Client: The target is an RNA-binding protein from Alphaproteobacteria: MSDRLRLDKWLWHARFFKTRGLAQDIIQSGRMRVNGDKIHKSSREIGKGDVLTFPQADRVRVIRVIGIPLRRGSAPEAQIHYEDLDPIPSRMPEDPDAVSFPPPDA

The starting nanobody is: EVQLVESGGGLVQAGGSLRLSCAASGFTFYIPFATWYRQAPGKEREWVAAITTSGVSYYADSVKGRFTISRDNSKNTVYLQMNSLKPEDTAVYYCNVDTMSLGGKPYEYWGQGTQVTVSS

Co-folded model of the target and the binder:
């Protein structure tokens, strides 16, 4: 119990999304991976050691869970509960080193 | 047409090494997020390693310290260097690329796989 929390609530408490509903939307749309595996269930429980990969704003986040935030606190309070494994500033680059795939239009 | 083609698989003795490649074709852009999976006969597909646009990599516990994922953006190719191979690494290895698009449809591509067989 104290070692795990629903993914949607964790993301909201850790301040990755402004609302729990936004976190649920990202998870349910298939844009969330836990330890590399794509998941759709926002009630999926996570705990210390899990690695989360998801889009946030204009970037992909790679986050290791260190702890379970008991509430949605301040940003510094939230930040002790995770390690940012890809702390690239701002947006995924549009330069030759990083180019998004073109969408497959019909 | 967008395609992923894995190569580099084969038969190798335990303790040996192989380097898998996943070449993306039909694109003029870099791979945003790539994952290697594997599936042994009669088992569920399991993830192995992932790499982000910026080159951050992470691994399943079963392969940490033995496998290295990397990328070459000039060739639009992702690699999996497999060292100290064990018979339990025997599987078909699949490359997966995910656009992780925030405002559009998520778009995910799979290769057809490459067989890795590790004999004792």

Consultant: All structures here, and all verdicts on whether a swap helps, hurts or leaves binding alone, are computed rather than measured.

Client: Numbering each chain sequentially, what does F33I in the binder's CDR1 do?

Consultant: Predicted binding is improved, making this candidate the incumbent. Phenylalanine touches target Arg33 and Thr53, while the smaller isoleucine keeps only Thr53. Binder Pro32 gains target Val60, and CDR3 loses its contacts with target Arg31. Less bulk may let CDR1 settle better.

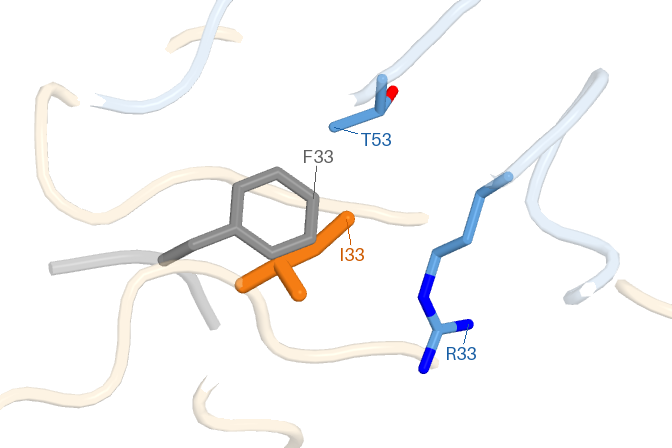
F33I beside target Arg33 and Thr53, with the old side chain gray, the new one orange and target residues blue. Throughout, dashed lines are the polar contacts of just the one model drawn; some don't hold up in repeat predictions, and the text doesn't count them.

Client: What about S54M in CDR2?

Consultant: It is computed to be unfavorable. Serine's hydrogen bond to target Asp86 gives way to methionine resting against Asp86 and Ile88, and the binder shifts. In this setting, the packing apparently fails to repay the lost bond.

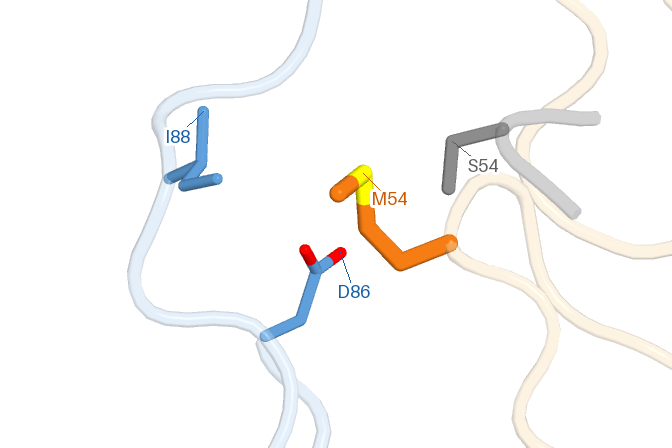
S54M with target Asp86 and Ile88.

Client: And Y58F, also in CDR2?

Consultant: Predicted binding is essentially unchanged, so the incumbent stays. The ring keeps target Asn35 and Val51 and trades Val62 for Gly36, but without its hydroxyl it cannot hydrogen-bond to Thr53. Bonds to target Arg33 and Gly36 pass from binder Tyr37 to Thr35 and Trp47, a rearrangement that may compensate.

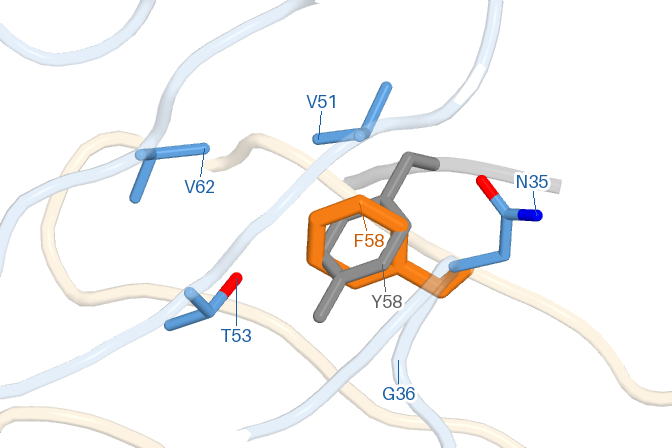
Y58F with target Asn35, Gly36, Val51, Thr53 and Val62.

Client: How do Y30V, T52Y, G103L and P106V fare together?

Consultant: The modelled interface deteriorates. In the incumbent, Tyr30 lies against target Phe101, Pro102 and Pro104, while the other positions make little or no contact. The candidate cannot be placed reliably, so its contacts are unknown.

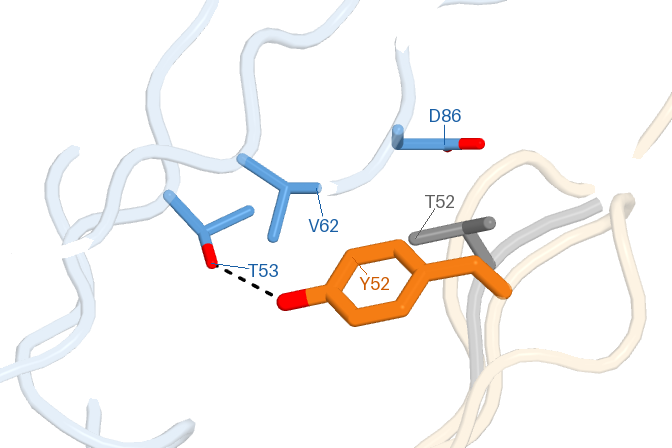
T52Y with target Thr53, Val62 and Asp86.

Client: What happens with Y30F, M100G and E108D?

Consultant: Predicted binding is greatly reduced, and the placement is uncertain. Glycine removes the CDR3 side chain that covers target Thr53, Phe54, Pro55 and Val60, and aspartate shortens the acid that pairs with target Arg33 and Lys38. Either could matter, but neither is isolated.

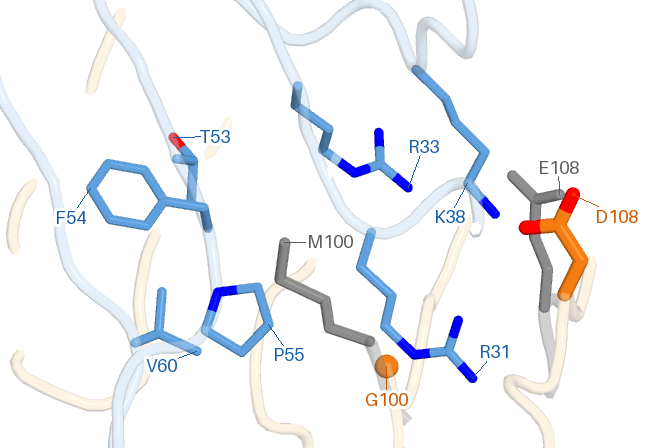
M100G and E108D overlaid on the earlier pose, with target Arg31, Arg33, Lys38, Thr53, Phe54, Pro55 and Val60.

Client: And D98E alone, in CDR3?

Consultant: It is computed to be strongly unfavorable. Binder Asp98 forms salt bridges with target Arg33 and Lys38. Glutamate keeps the charge, so its extra length may fit this arrangement poorly, though there is no dependable structure to confirm that.

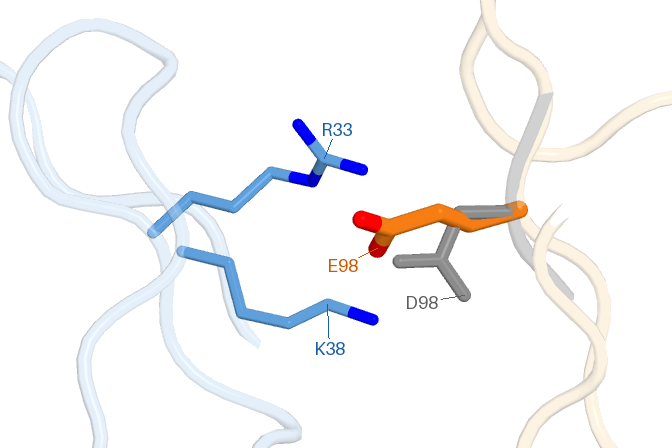
D98E overlaid on the earlier pose, with target Arg33 and Lys38.

Client: What does Y30V do by itself?

Consultant: Predicted binding is reduced. The CDR1 ring's contacts with target Phe101, Pro102 and Pro104 vanish, probably because valine is too short to replace them. The binder moves, also losing the packing of its Val56 against target Leu85 and its Asp98 against target Arg33.

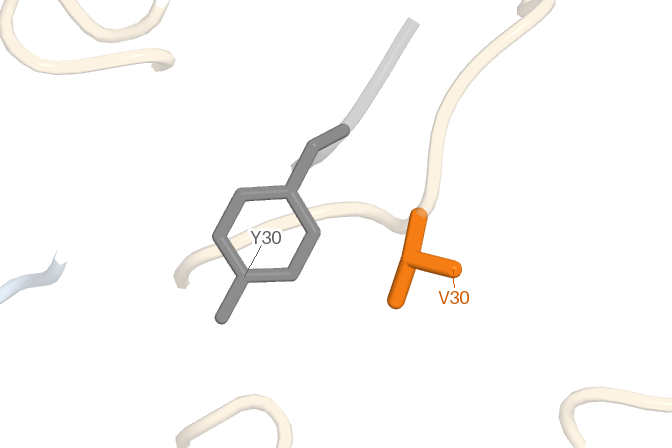
Y30V with the old binder overlaid on the new pose and no target residue near enough to draw.

Client: Suppose I33F, V56I and E108D come together?

Consultant: The modelled interface deteriorates. Phenylalanine regains target Arg33 and isoleucine keeps Leu85 and Asp86, but the shorter binder Asp108 pairs only with target Lys38. The shifted pose also separates binder Pro32 from target Val60 and brings binder Lys64 near target Arg64, where the like charges may repel.

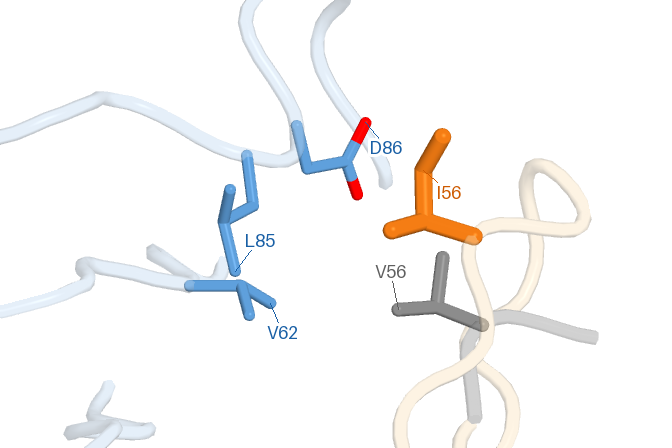
V56I with target Val62, Leu85 and Asp86.

Client: How about Y30W, S54Y and E108D?

Consultant: Predicted binding is sharply reduced, with no trustworthy pose. These swaps enlarge the ring beside target Phe101, replace the small hydrogen-bond partner of target Asp86 and shorten a salt-bridging acid. Their effects cannot be separated.

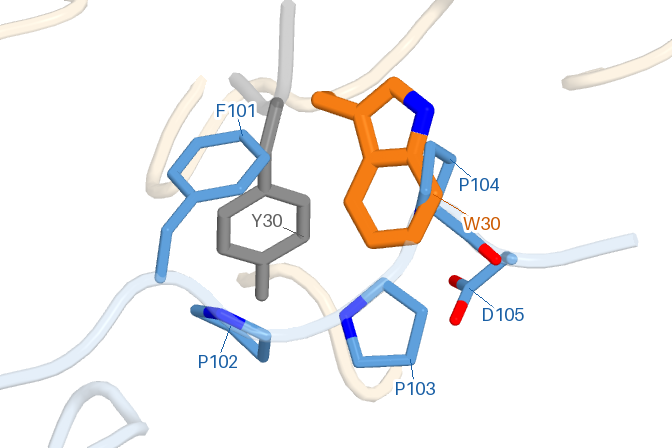
Y30W overlaid on the earlier pose, with target Phe101, Pro102, Pro103, Pro104 and Asp105.

Client: What comes of P32H in CDR1?

Consultant: The modelled interface deteriorates severely. Proline sits against target Val60 and restrains the loop's backbone. A larger, polar histidine may upset both roles, although its position is unresolved.

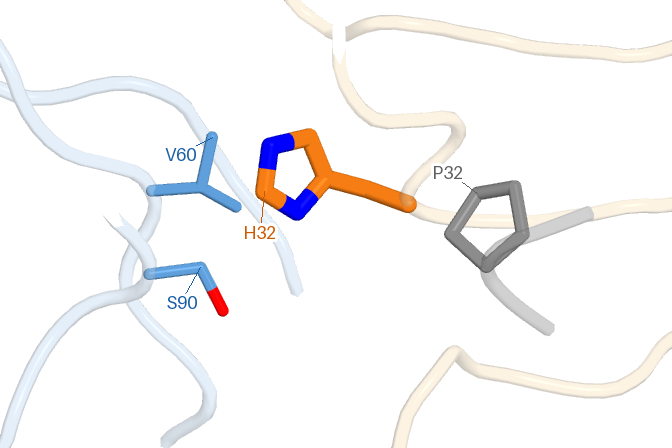
P32H with target Val60 and Ser90.

Client: And Y30F, V56Y, Y58W and D98W?

Consultant: That candidate is computed to be unfavorable, and its docking is unclear. It removes the charge facing target Arg33 and Lys38 and the hydroxyl bonded to Thr53, while adding bulk near target Leu85. Any of these could contribute.

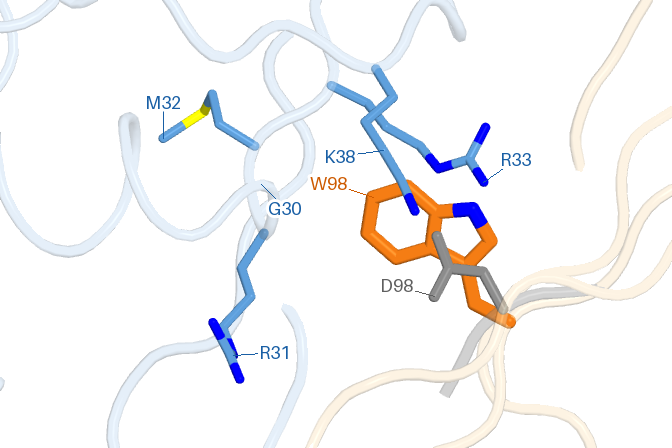
D98W overlaid on the earlier pose, with target Gly30, Arg31, Met32, Arg33 and Lys38.

Client: What of I33E, S54F and Y58I?

Consultant: Predicted binding is greatly reduced. No reliable pose emerges, but the new CDR2 side chains cannot keep the hydrogen bonds to target Asp86 and Thr53, and a charge replaces the nonpolar binder Ile33.

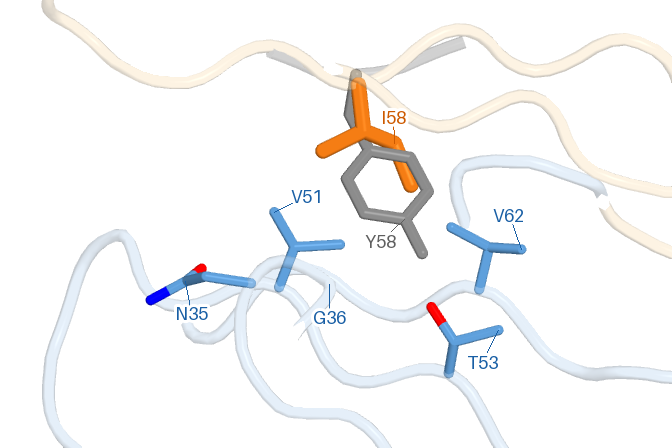
Y58I overlaid on the earlier pose, with target Asn35, Gly36, Val51, Thr53 and Val62.

Client: How does a candidate with F29L, P32G, V56L and L102Y do?

Consultant: It is computed to be very unfavorable, with no settled placement. In the incumbent, Pro32 meets target Val60, Val56 meets target Leu85 and Asp86, and Leu102 meets target Pro55. Losing proline again is a plausible cause, but the other swaps may share the blame.

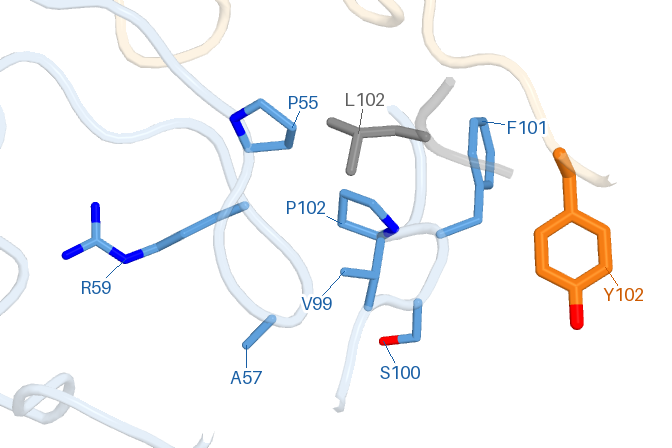
L102Y overlaid on the earlier pose, with target Pro55, Ala57, Arg59, Val99, Ser100, Phe101 and Pro102.

Client: What about T52Y, S54M, Y58F and D98E?

Consultant: Predicted binding is improved, and all four swaps enter the incumbent. Binder Thr52 only grazes target Val62 and Asp86; in the shifted pose, tyrosine lies across target Val51, Thr53 and Val62 and hydrogen-bonds to Thr53, a bond that binder position 58 gives up. Methionine meets target Leu85 and Asp86, glutamate keeps the salt bridges to Arg33 and Lys38, and binder Tyr30 now bonds to target Asp86.

S54M and D98E each hurt alone, Y58F is neutral, and T52Y appears in a losing combination. The swaps therefore seem to depend on one another, and none earns sole credit.

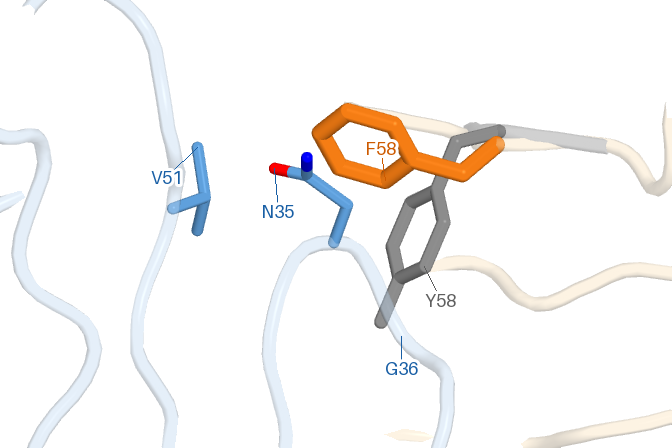
Y58F with target Asn35, Gly36 and Val51, the old binder overlaid on the new pose.

Client: What does Y52G do from there?

Consultant: The modelled interface deteriorates drastically, leaving the pose in doubt. Glycine can neither cover target Val51 and Val62 nor offer a hydroxyl to Thr53. This suggests that tyrosine has become an anchor on those strands.

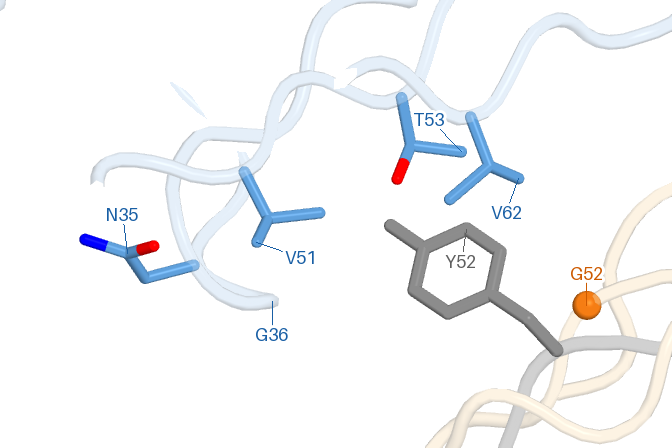
Y52G with target Asn35, Gly36, Val51, Thr53 and Val62.

Client: And V56I alone, in CDR2?

Consultant: It is computed to be favorable and is carried forward. Valine just brushes target Arg64, and isoleucine brushes Leu85 as well. The pose shifts, and binder Glu108 loses its salt bridge to target Arg33. These contacts do not explain the gain.

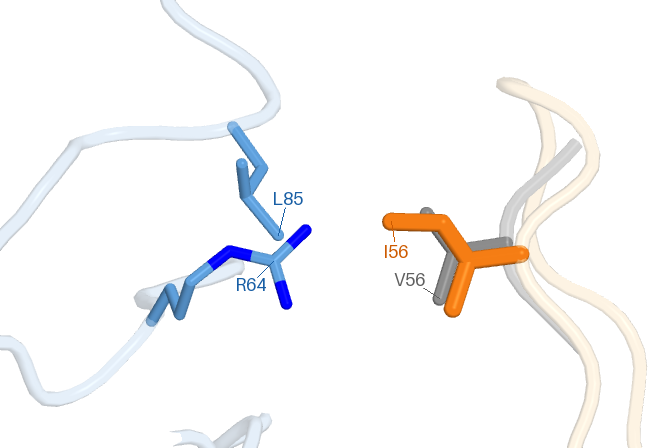
V56I with target Arg64 and Leu85.

Client: How does S101D in CDR3 fare?

Consultant: Predicted binding is reduced. Neither side chain touches the target consistently, and binder Glu108 even regains target Arg33 as the pose moves. The contacts leave this loss unexplained.

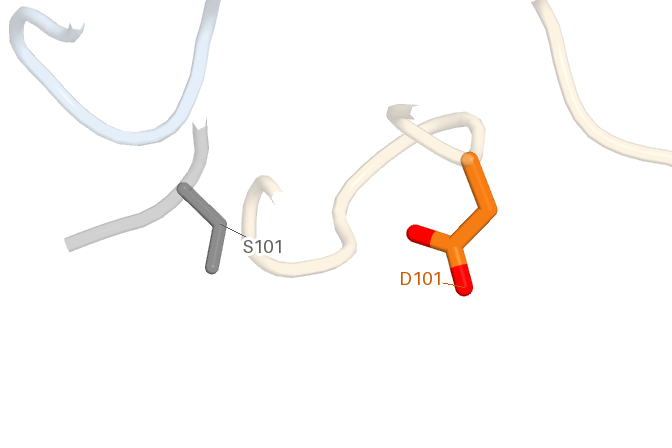
S101D with the old binder overlaid on the new pose and no target residue near enough to draw.

Client: What happens with Y30N, A34M and L102R?

Consultant: The modelled interface improves, and this candidate becomes the incumbent. Binder Leu102 has no stable partner by now, whereas arginine lies against target Met92 and Ala98 and forms a salt bridge with Asp95. Binder position 30 loses its bond to target Asp86, and position 34 stays out of steady contact. With the shift in pose, target Arg33 regains binder Glu108 but loses binder Thr35. The new charge pair is a plausible reason for the gain, though it is not isolated.

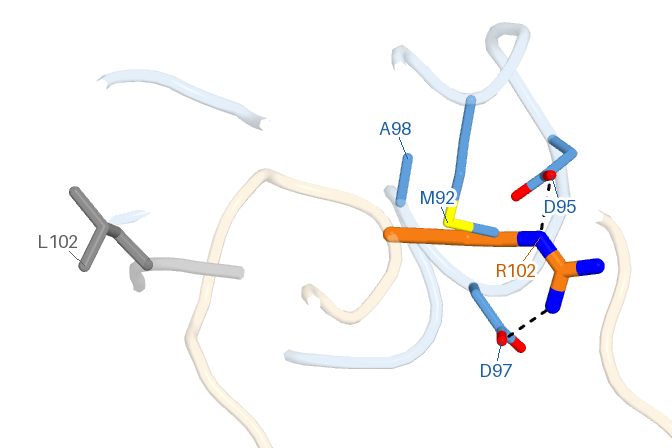
L102R with target Met92, Asp95, Asp97 and Ala98, the old binder overlaid on the new pose.

Client: And F29M, F58H, E98Q and R102S?

Consultant: They are computed to be highly unfavorable, and the binder's position is uncertain. Glutamine and serine remove the charges paired with target Arg33 and Asp95, while histidine makes the ring beside target Asn35 and Val51 more polar. The lost salt bridges are likely suspects.

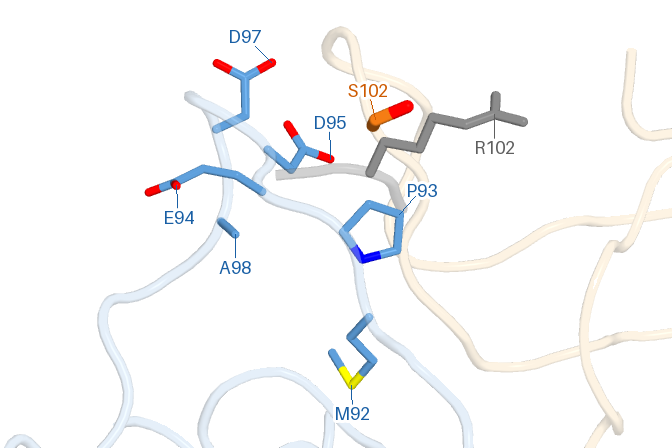
R102S with target Met92, Pro93, Glu94, Asp95, Asp97 and Ala98.

Client: Which design is best overall?

Consultant: The one carrying Y30N, F33I, A34M, T52Y, S54M, V56I, Y58F, D98E and L102R. Its predicted binding is greatly improved over the start, and its interface is modelled with confidence: EVQLVESGGGLVQAGGSLRLSCAASGFTFNIPIMTWYRQAPGKEREWVAAIYTMGISFYADSVKGRFTISRDNSKNTVYLQMNSLKPEDTAVYYCNVETMSRGGKPYEYWGQGTQVTVSS

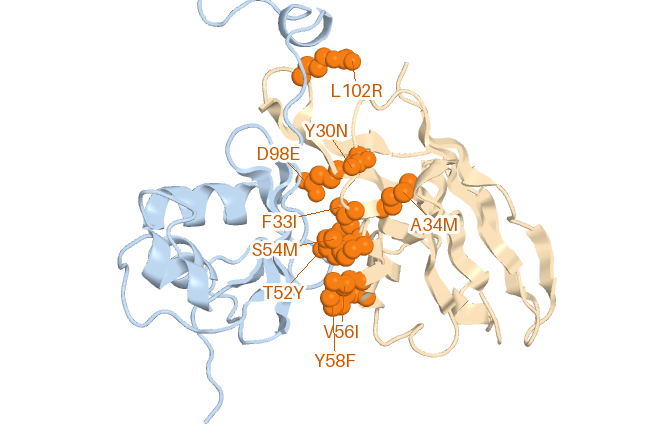
The whole final complex, with the target pale blue, the binder pale orange and side chains that differ from the start as orange spheres.

Client: So what does this target want from a binder?

Consultant: The predictions favor acids at binder positions 98 and 108 facing the target's Arg33 and Lys38 patch, with binder Tyr37 and Asn96 hydrogen-bonding to that arginine. They also favor largely nonpolar cover for the target's strands: from the binder, Tyr52 spans target Val51, Thr53 and Val62, Phe58 adjoins target Val51, and Pro32 and Met100 meet target Val60. Around these, binder Trp47 meets target Gly36, binder Met54 meets target Leu85, and a long, positive side chain at 102 suits target Asp95.

They argue against replacing binder Pro32, stripping Tyr52 or putting aspartate at 101. Combined swaps also caution against removing Met100, shortening Glu108 or neutralizing position 98. Preferences at 54 and 98 appear to depend on the surrounding residues, so those swaps are best judged together with the rest of the interface.